Q: The target is the sHSP domain of the pea mitochondrial 22 kDa heat shock protein.

Target sequence: VLSAASRRGWDARETEDALFLRLDMPGLGKEDVKISVEQNTLTIKGEEGAKESEEKEKSGRRFSSRIDLPEKLYKIDVIKAEMKNGVLKVTVPKMKEEERNNVINVKVD

Starting minibinder: SKLSKKAKKLKDELEDLYDKFLKASKKERKKIFKEIKKLLLEVQKAMLEDGVMEDGNYMFLYFKNGKLVAAAGVFKTPDGELEVDFSEEFLKLQ

Predicted complex (target, then binder):
């Protein structure tokens, strides 16, 4: 049945307050995943059994994702992530409109 | 992880193509949709060649007026094929 097989391994949804990303990484726990942000590029890497395989050949399942976020829309310094039951959920809070416009009012004397 | 000129150009073309899709009639959208799929694969290939990605997923997020309008993922299946999958919001626009 297509509906059961149609859950894609990712999702992206946005509310007024945040962007929500979901990435499925079956078999991985939170210790298997690294998340970093560099110049608005979100990089997510996971490797099944990473600690156990670092001293051996890499034979576990690997996940690697790149998400390019636009400048000035999101608070990348407060991104949150949760790994539960092989599902990584990332929350990227949004900047408020006054913060995005970068408007500076100059006083006239 | 900086992108080469090639990868940057392809991403710019992809954003233009999404904008064109949104402005297009339903008839034209079918053709442009095929072009979007092809270009997403080209972007991922260019990023792999640049060394800014390893075999994995590229999630392309398209924003208009400060809001997420569409999302796509390019990912490798267990069979080794590259597939493009689009957000439901984008698929509803066809």
């Amino acid at each position: 049945v297509l509906s059961a097989a149609s859950r894609r391994g990712w999702d992206a949804r946005e509310t007024e307050d945040a962007l929500f990303l979901r990435l499925d990484m079956p078999g991985l726990g939170k210790e298997d995943v690294k998340i970093s942000v560099e110049q608005n590029t979100l990089t997510i890497k996971g490797e099944e059994g990473a600690k156990e395989s670092e001293e051996k050949e890499k034979s576990g399942r690997r996940f690697s994702s790149r998400i390019d976020l636009p400048e000035k829309l999101y608070k990348i310094d407060v991104i949150k992530a949760e790994m539960k039951n092989g599902v990584l959920k990332v929350t990227v809070p949004k900047m408020k409109e006054e913060e995005r416009n970068n408007v500076i009012n100059v006083k006239v004397d | 992880s900086k992108l080469s000129k090639k990868a940057k150009k392809l991403k710019d073309e992809l954003e233009d193509l999404y904008d064109k899709f949104l402005k297009a009639s339903k008839k034209e959208r079918k053709k442009i949709f095929k072009e979007i799929k092809k270009l997403l694969l080209e972007v991922q290939k260019a990023m792999l060649e640049d060394g800014v990605m390893e075999d994995g997923n590229y999630m392309f997020l398209y924003f208009k007026n400060g809001k997420l309008v569409a999302a796509a993922g390019v990912f490798k299946t267990p069979d080794g094929e590259l597939e493009v999958d689009f957000s439901e919001e984008f698929l509803k626009l066809q």

A: All structures and binding changes here are computational predictions, not experimental observations.

Q: What do S1->Y and F86->L do to the binder?

A: S1 grazes target R66, and F86 makes a backbone hydrogen bond to target R8. Computed binding goes down. Y1 reaches target E38 and L86 keeps the bond, but binder A71 and D85 leave target W10, which may explain the loss.

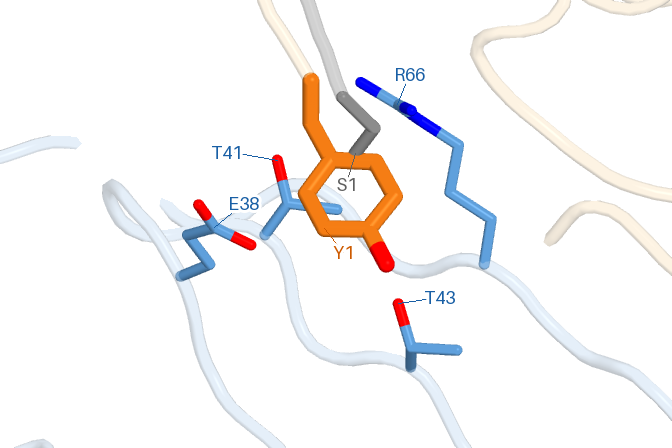
S1->Y near target E38 and R66, with the old side chain gray, the new orange and target residues blue. Only one of the repeated predictions is pictured each time, with dashes for its possible hydrogen bonds; the description keeps to bonds found in a majority of the models.

Q: What about M53->E, D55->Q, G56->H and A71->M?

A: Loop residue M53 rests on target R66, D55 and G56 skim target S64, and strand residue A71 meets target W10. Predicted affinity falls sharply. E53 pairs with target R66, H56 reaches target R62, and M71 spreads across target W10 to A12. Binder M59 loses W10, perhaps crowded out by M71.

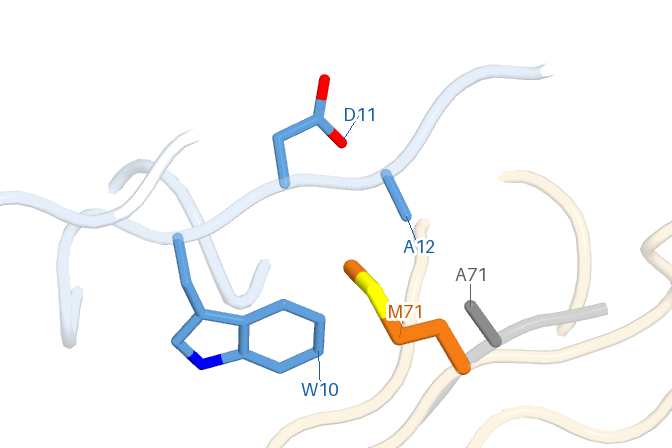
A71->M beside target W10, D11 and A12.

Q: And L3->M, K11->I, M59->P and L61->F?

A: L3 brushes target R66, and K11 pairs with target D68. On the first strand, M59 and L61 touch target I67, and M59 bonds backbone to backbone with R66. This mutant is a far poorer predicted binder. F61 finds more hydrophobic surface, but the salt bridge and backbone bond vanish. Proline lacks an amide hydrogen, so it probably disrupts strand pairing.

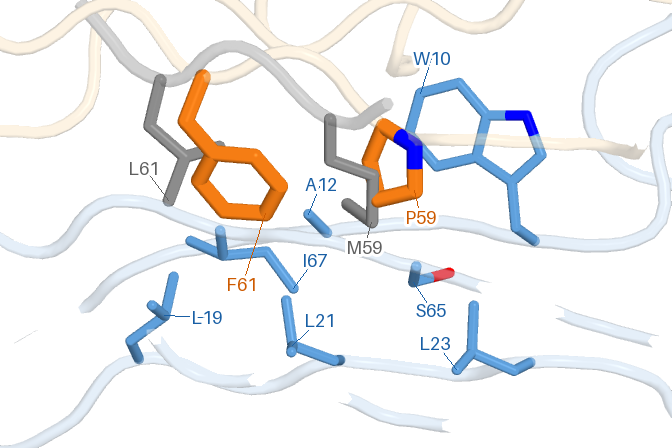
M59->P and L61->F among target W10, L19, L21 and I67.

Q: How do E15->K, Y58->E, F63->Y and G73->N fare?

A: Helical E15 has no stable contact. In the strands, Y58 lies against target R66, F63 against target P70, L73 and Y74, and G73 just reaches target W10. Predicted affinity rises, making this the parent. E58 forms a salt bridge with R66, Y63 keeps its packing and hydrogen-bonds to Y74, and N73 settles against W10. Charge pairing, the added hydroxyl and closer packing could each contribute.

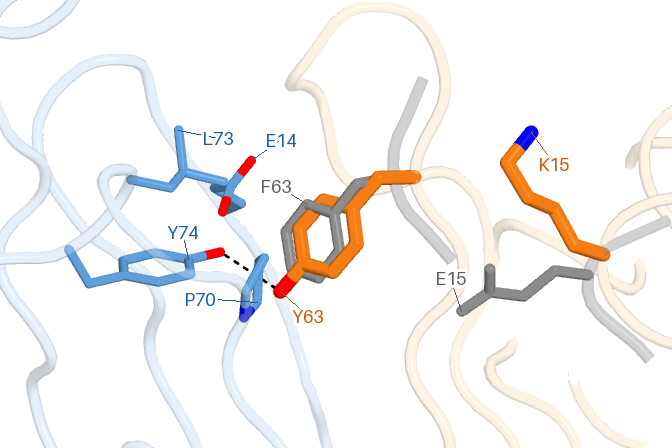
F63->Y and E15->K with target E14, P70, L73 and Y74.

Q: What comes of A7->T, Y18->F, L39->K and L41->I?

A: None of these helical residues steadily touches the target. There is a slight predicted loss. Their replacements make no lasting contact either, and the shifts elsewhere offer no clear explanation.

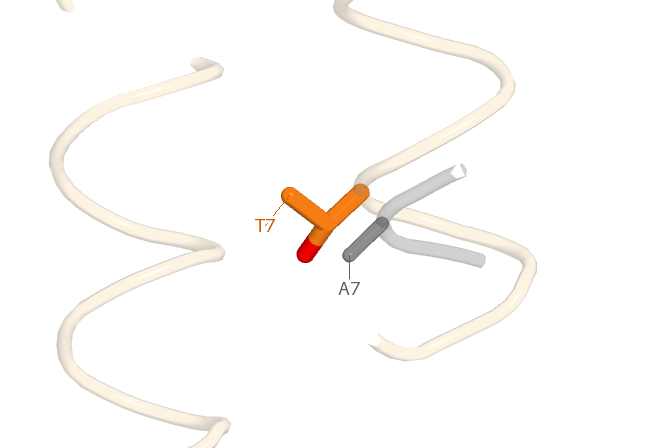
A7->T, with no target residue close enough to draw.

Q: And F75->R with L82->A?

A: Both sit in strands, F75 touching target V1 and L82 lacking a steady partner. Computed binding goes up slightly, and this mutant becomes the parent. R75 only brushes target R8 and W10, while binder E88 gains a backbone hydrogen bond to target D11, so the benefit may be indirect.

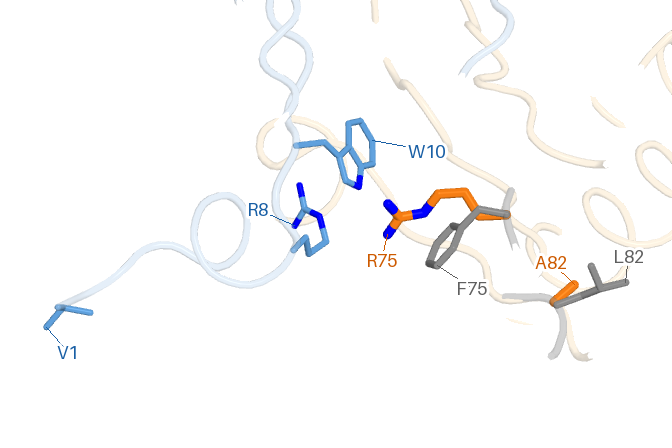
F75->R and L82->A with target V1, R8 and W10.

Q: What about N65->D and E88->D?

A: Loop residue N65 has no firm contact, while helical E88 pairs with target R8 and bonds to target D11. Predicted affinity is about unchanged, so the parent stays. D88 sits near D11's like charge but keeps the salt bridge, which may make the shorter acid tolerable.

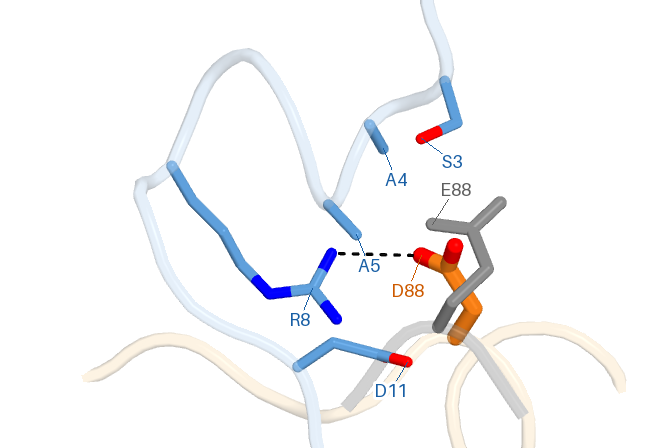
E88->D near target A4, R8 and D11.

Q: How about D55->H, E58->K, M59->N and F86->W?

A: D55 bonds to target S64, E58 pairs with target R66, M59 covers target W10 and I67, and F86 bonds to target R8. The set is expected to reduce affinity. H55 and W86 drop those bonds, and K58 pairs with target D68 but faces R66's positive charge. N59 hydrogen-bonds to W10, yet a polar amide probably suits this greasy patch less than methionine does.

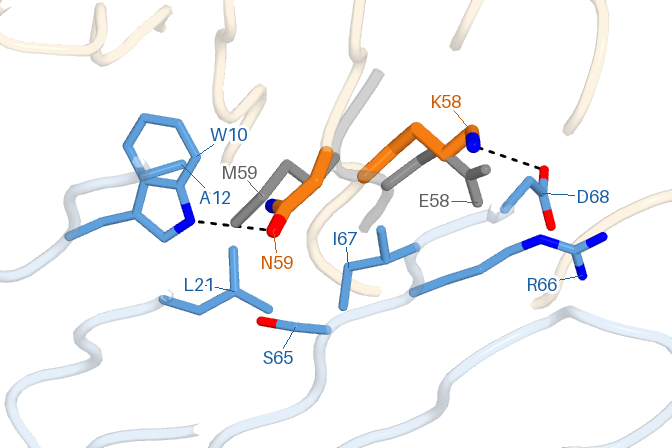
M59->N and E58->K against target W10, R66, I67 and D68.

Q: What if M59->N comes with D55->S, L68->Y and N73->Y?

A: M59 and N73 both touch target W10, D55 bonds to target S64, and L68, on the second strand, lies along target E14. The predicted loss is large. S55 keeps its bond, Y68 reaches target L19, and N59 and Y73 engage target S65. However, position 68 loses its backbone bond to E14, suggesting that the bulky rings displace the strand.

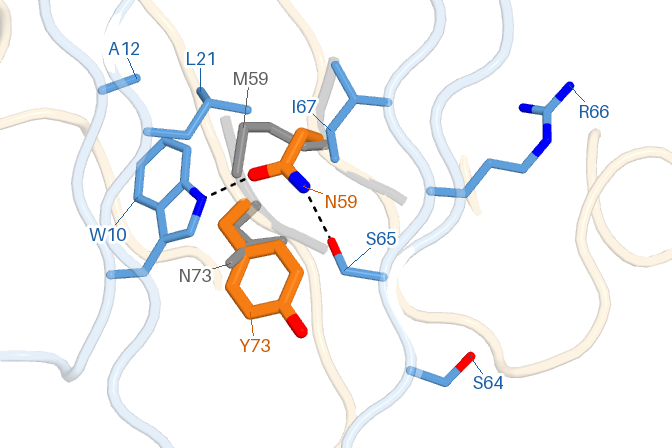
M59->N and N73->Y around target W10, S65 and I67.

Q: And M53->D, E54->Q, L68->R and N73->V?

A: M53 grazes target R66, E54 pairs with target K45, L68 holds target E14, and N73 meets target W10. Computed binding goes down steeply. D53 pairs with target R62 and V73 retains W10, but Q54 gives up the salt bridge and R68 moves from E14 to target A12. Either loss could be responsible.

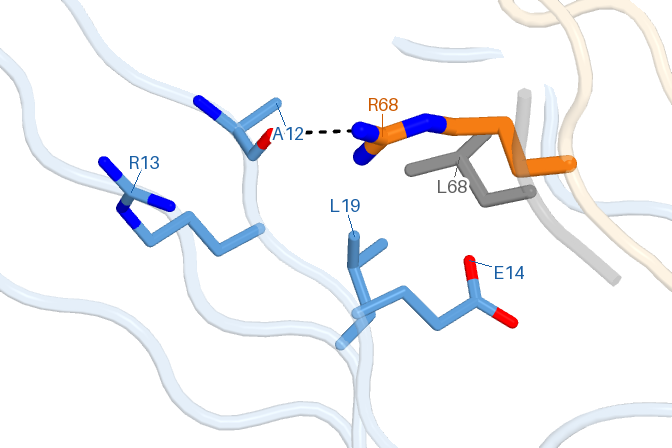
L68->R beside target A12, R13, E14 and L19.

Q: What happens with G66->W, A71->Y, S87->R and E88->Y?

A: Loop residue G66 makes a backbone bond to target K94, A71 and S87 touch target W10, and E88 pairs with target R8. Predicted affinity falls a long way. No reliable bound arrangement emerges, so the new contacts are unknown. The loop may need glycine's flexibility, or the larger side chains may not fit around W10.

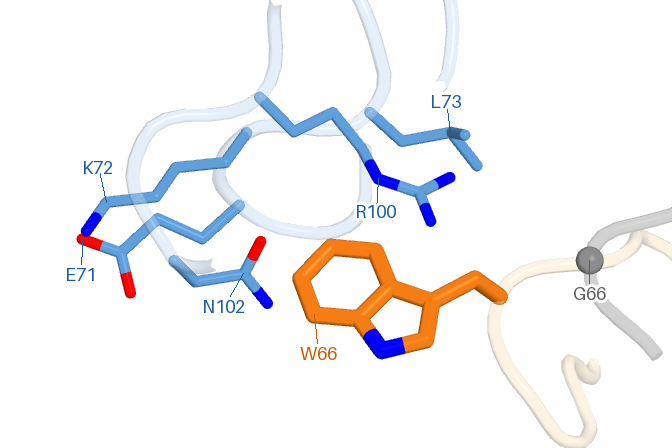
G66->W with target E71, K72, L73 and R100.

Q: How do L3->M, Y62->F, N65->D and E88->D do?

A: Of these, only E88 steadily engages the target, at R8 and D11. A slight predicted gain makes this the parent. D88 now merely brushes target A4 and R8, while M3 skims target R66 and binder M47 and V52 close against it. N65->D and E88->D together are neutral on the same parent, which points to L3->M, Y62->F or the combination.

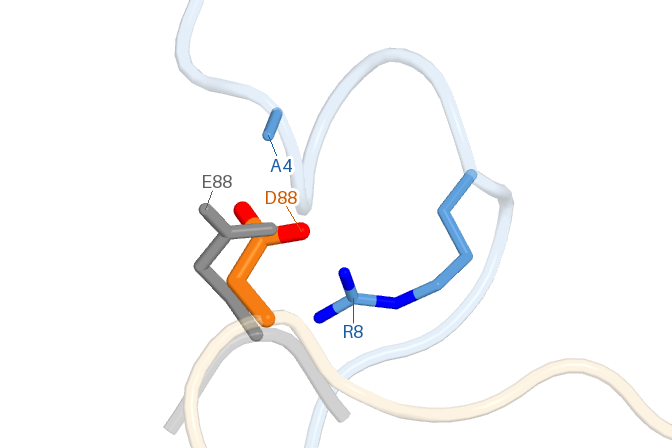
E88->D near target A4 and R8, with the old binder overlaid on the new pose.

Q: What about K11->I, M59->F, Y63->P and S87->G?

A: K11 pairs with target D68, M59 covers target W10 and I67, Y63 bonds to target Y74, and S87 skims target R8 and W10. The result is a much poorer predicted binder. F59 extends to target L23, but I11 cannot form the salt bridge and P63 loses Y74. Proline may also distort the strand.

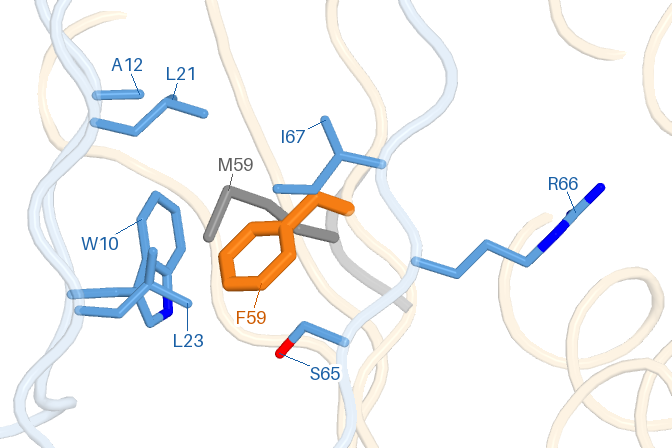
M59->F among target W10, L23, S65 and I67.

Q: And K11->N, L68->I, A71->W and N73->Y?

A: K11 pairs with target D68, L68 spans target A12 to E14, and A71 and N73 rest on target W10. These mutations are expected to reduce affinity greatly. I68 keeps the E14 bond, W71 reaches target A5, and Y73 bonds to target S65, but N11 loses D68. The missing charge or crowding near W10 may outweigh the added contacts.

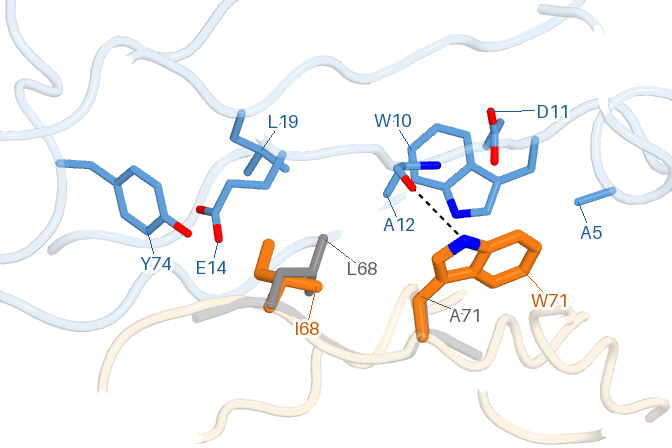
L68->I and A71->W with target W10, A12, E14 and L19.

Q: What do V52->I, N57->Q, E58->Q and L68->V do?

A: V52, N57 and E58 all engage target R66, and L68 spans target A12 to E14. Computed binding goes down. I52, Q57 and Q58 hydrogen-bond to R66, but the salt bridge is gone, and V68 lacks the backbone bond to E14. Both losses plausibly matter.

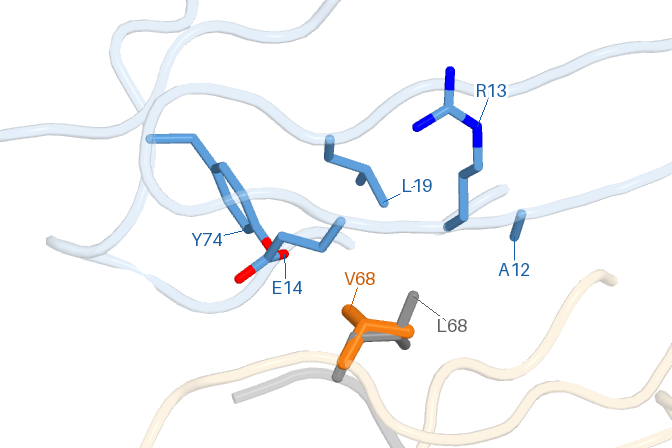
L68->V near target A12, R13, E14 and L19.

Q: How about M53->I with L68->P?

A: M53 now stretches over target T43, K45 and S64 to R66, while L68 bonds to target E14. There is a large predicted loss. I53 retains only R66, and P68 has no lasting contact. Branched isoleucine probably lacks methionine's reach, and proline likely upsets the strand backbone.

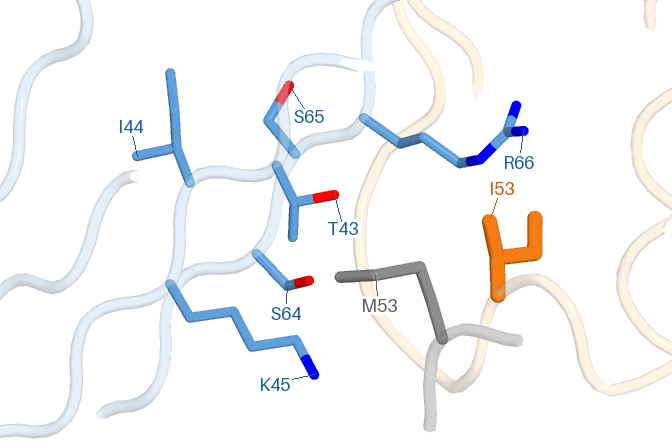
M53->I beside target T43, K45, S64 and R66.

Q: Which design comes out best overall?

A: The current parent, a far better predicted binder than the start. It carries L3->M, E15->K, Y58->E, Y62->F, F63->Y, N65->D, G73->N, F75->R, L82->A and E88->D.

Its sequence: SKMSKKAKKLKDELKDLYDKFLKASKKERKKIFKEIKKLLLEVQKAMLEDGVMEDGNEMFLFYKDGKLVAAANVRKTPDGEAEVDFSDEFLKLQ

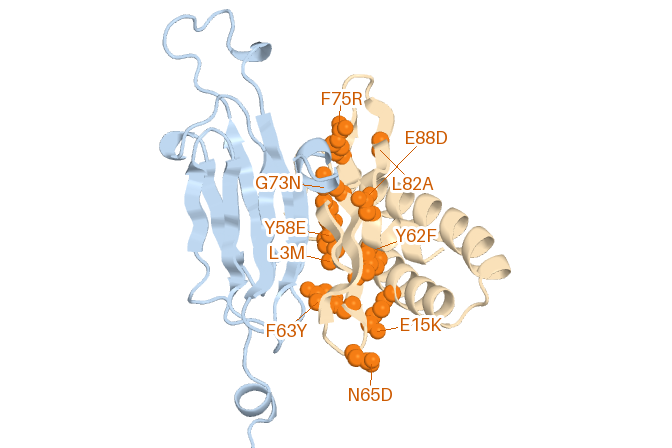
The whole complex, with the target pale blue, the binder pale orange and side chains that differ from the start as orange spheres.

Q: What does this target want from a binder?

A: The predictions favor a binder strand paired with the backbone at target R66, with methionine at 59 against target W10 and I67, leucine at 61 alongside, and tyrosine at 63 meeting target Y74. They also favor complementary charges, with binder E58 facing target R66 and binder K11 facing target D68. Flexible M53 in the binder's loop, leucine at 68 along target A12 to E14, and compact residues at 71 and 73 beside W10 complete the interface.

Because the mutations come in groups, these preferences are inferences. They argue against proline in the strands, a polar residue at 59, replacing L68, and bulk at 71 or 73, even when it adds contacts.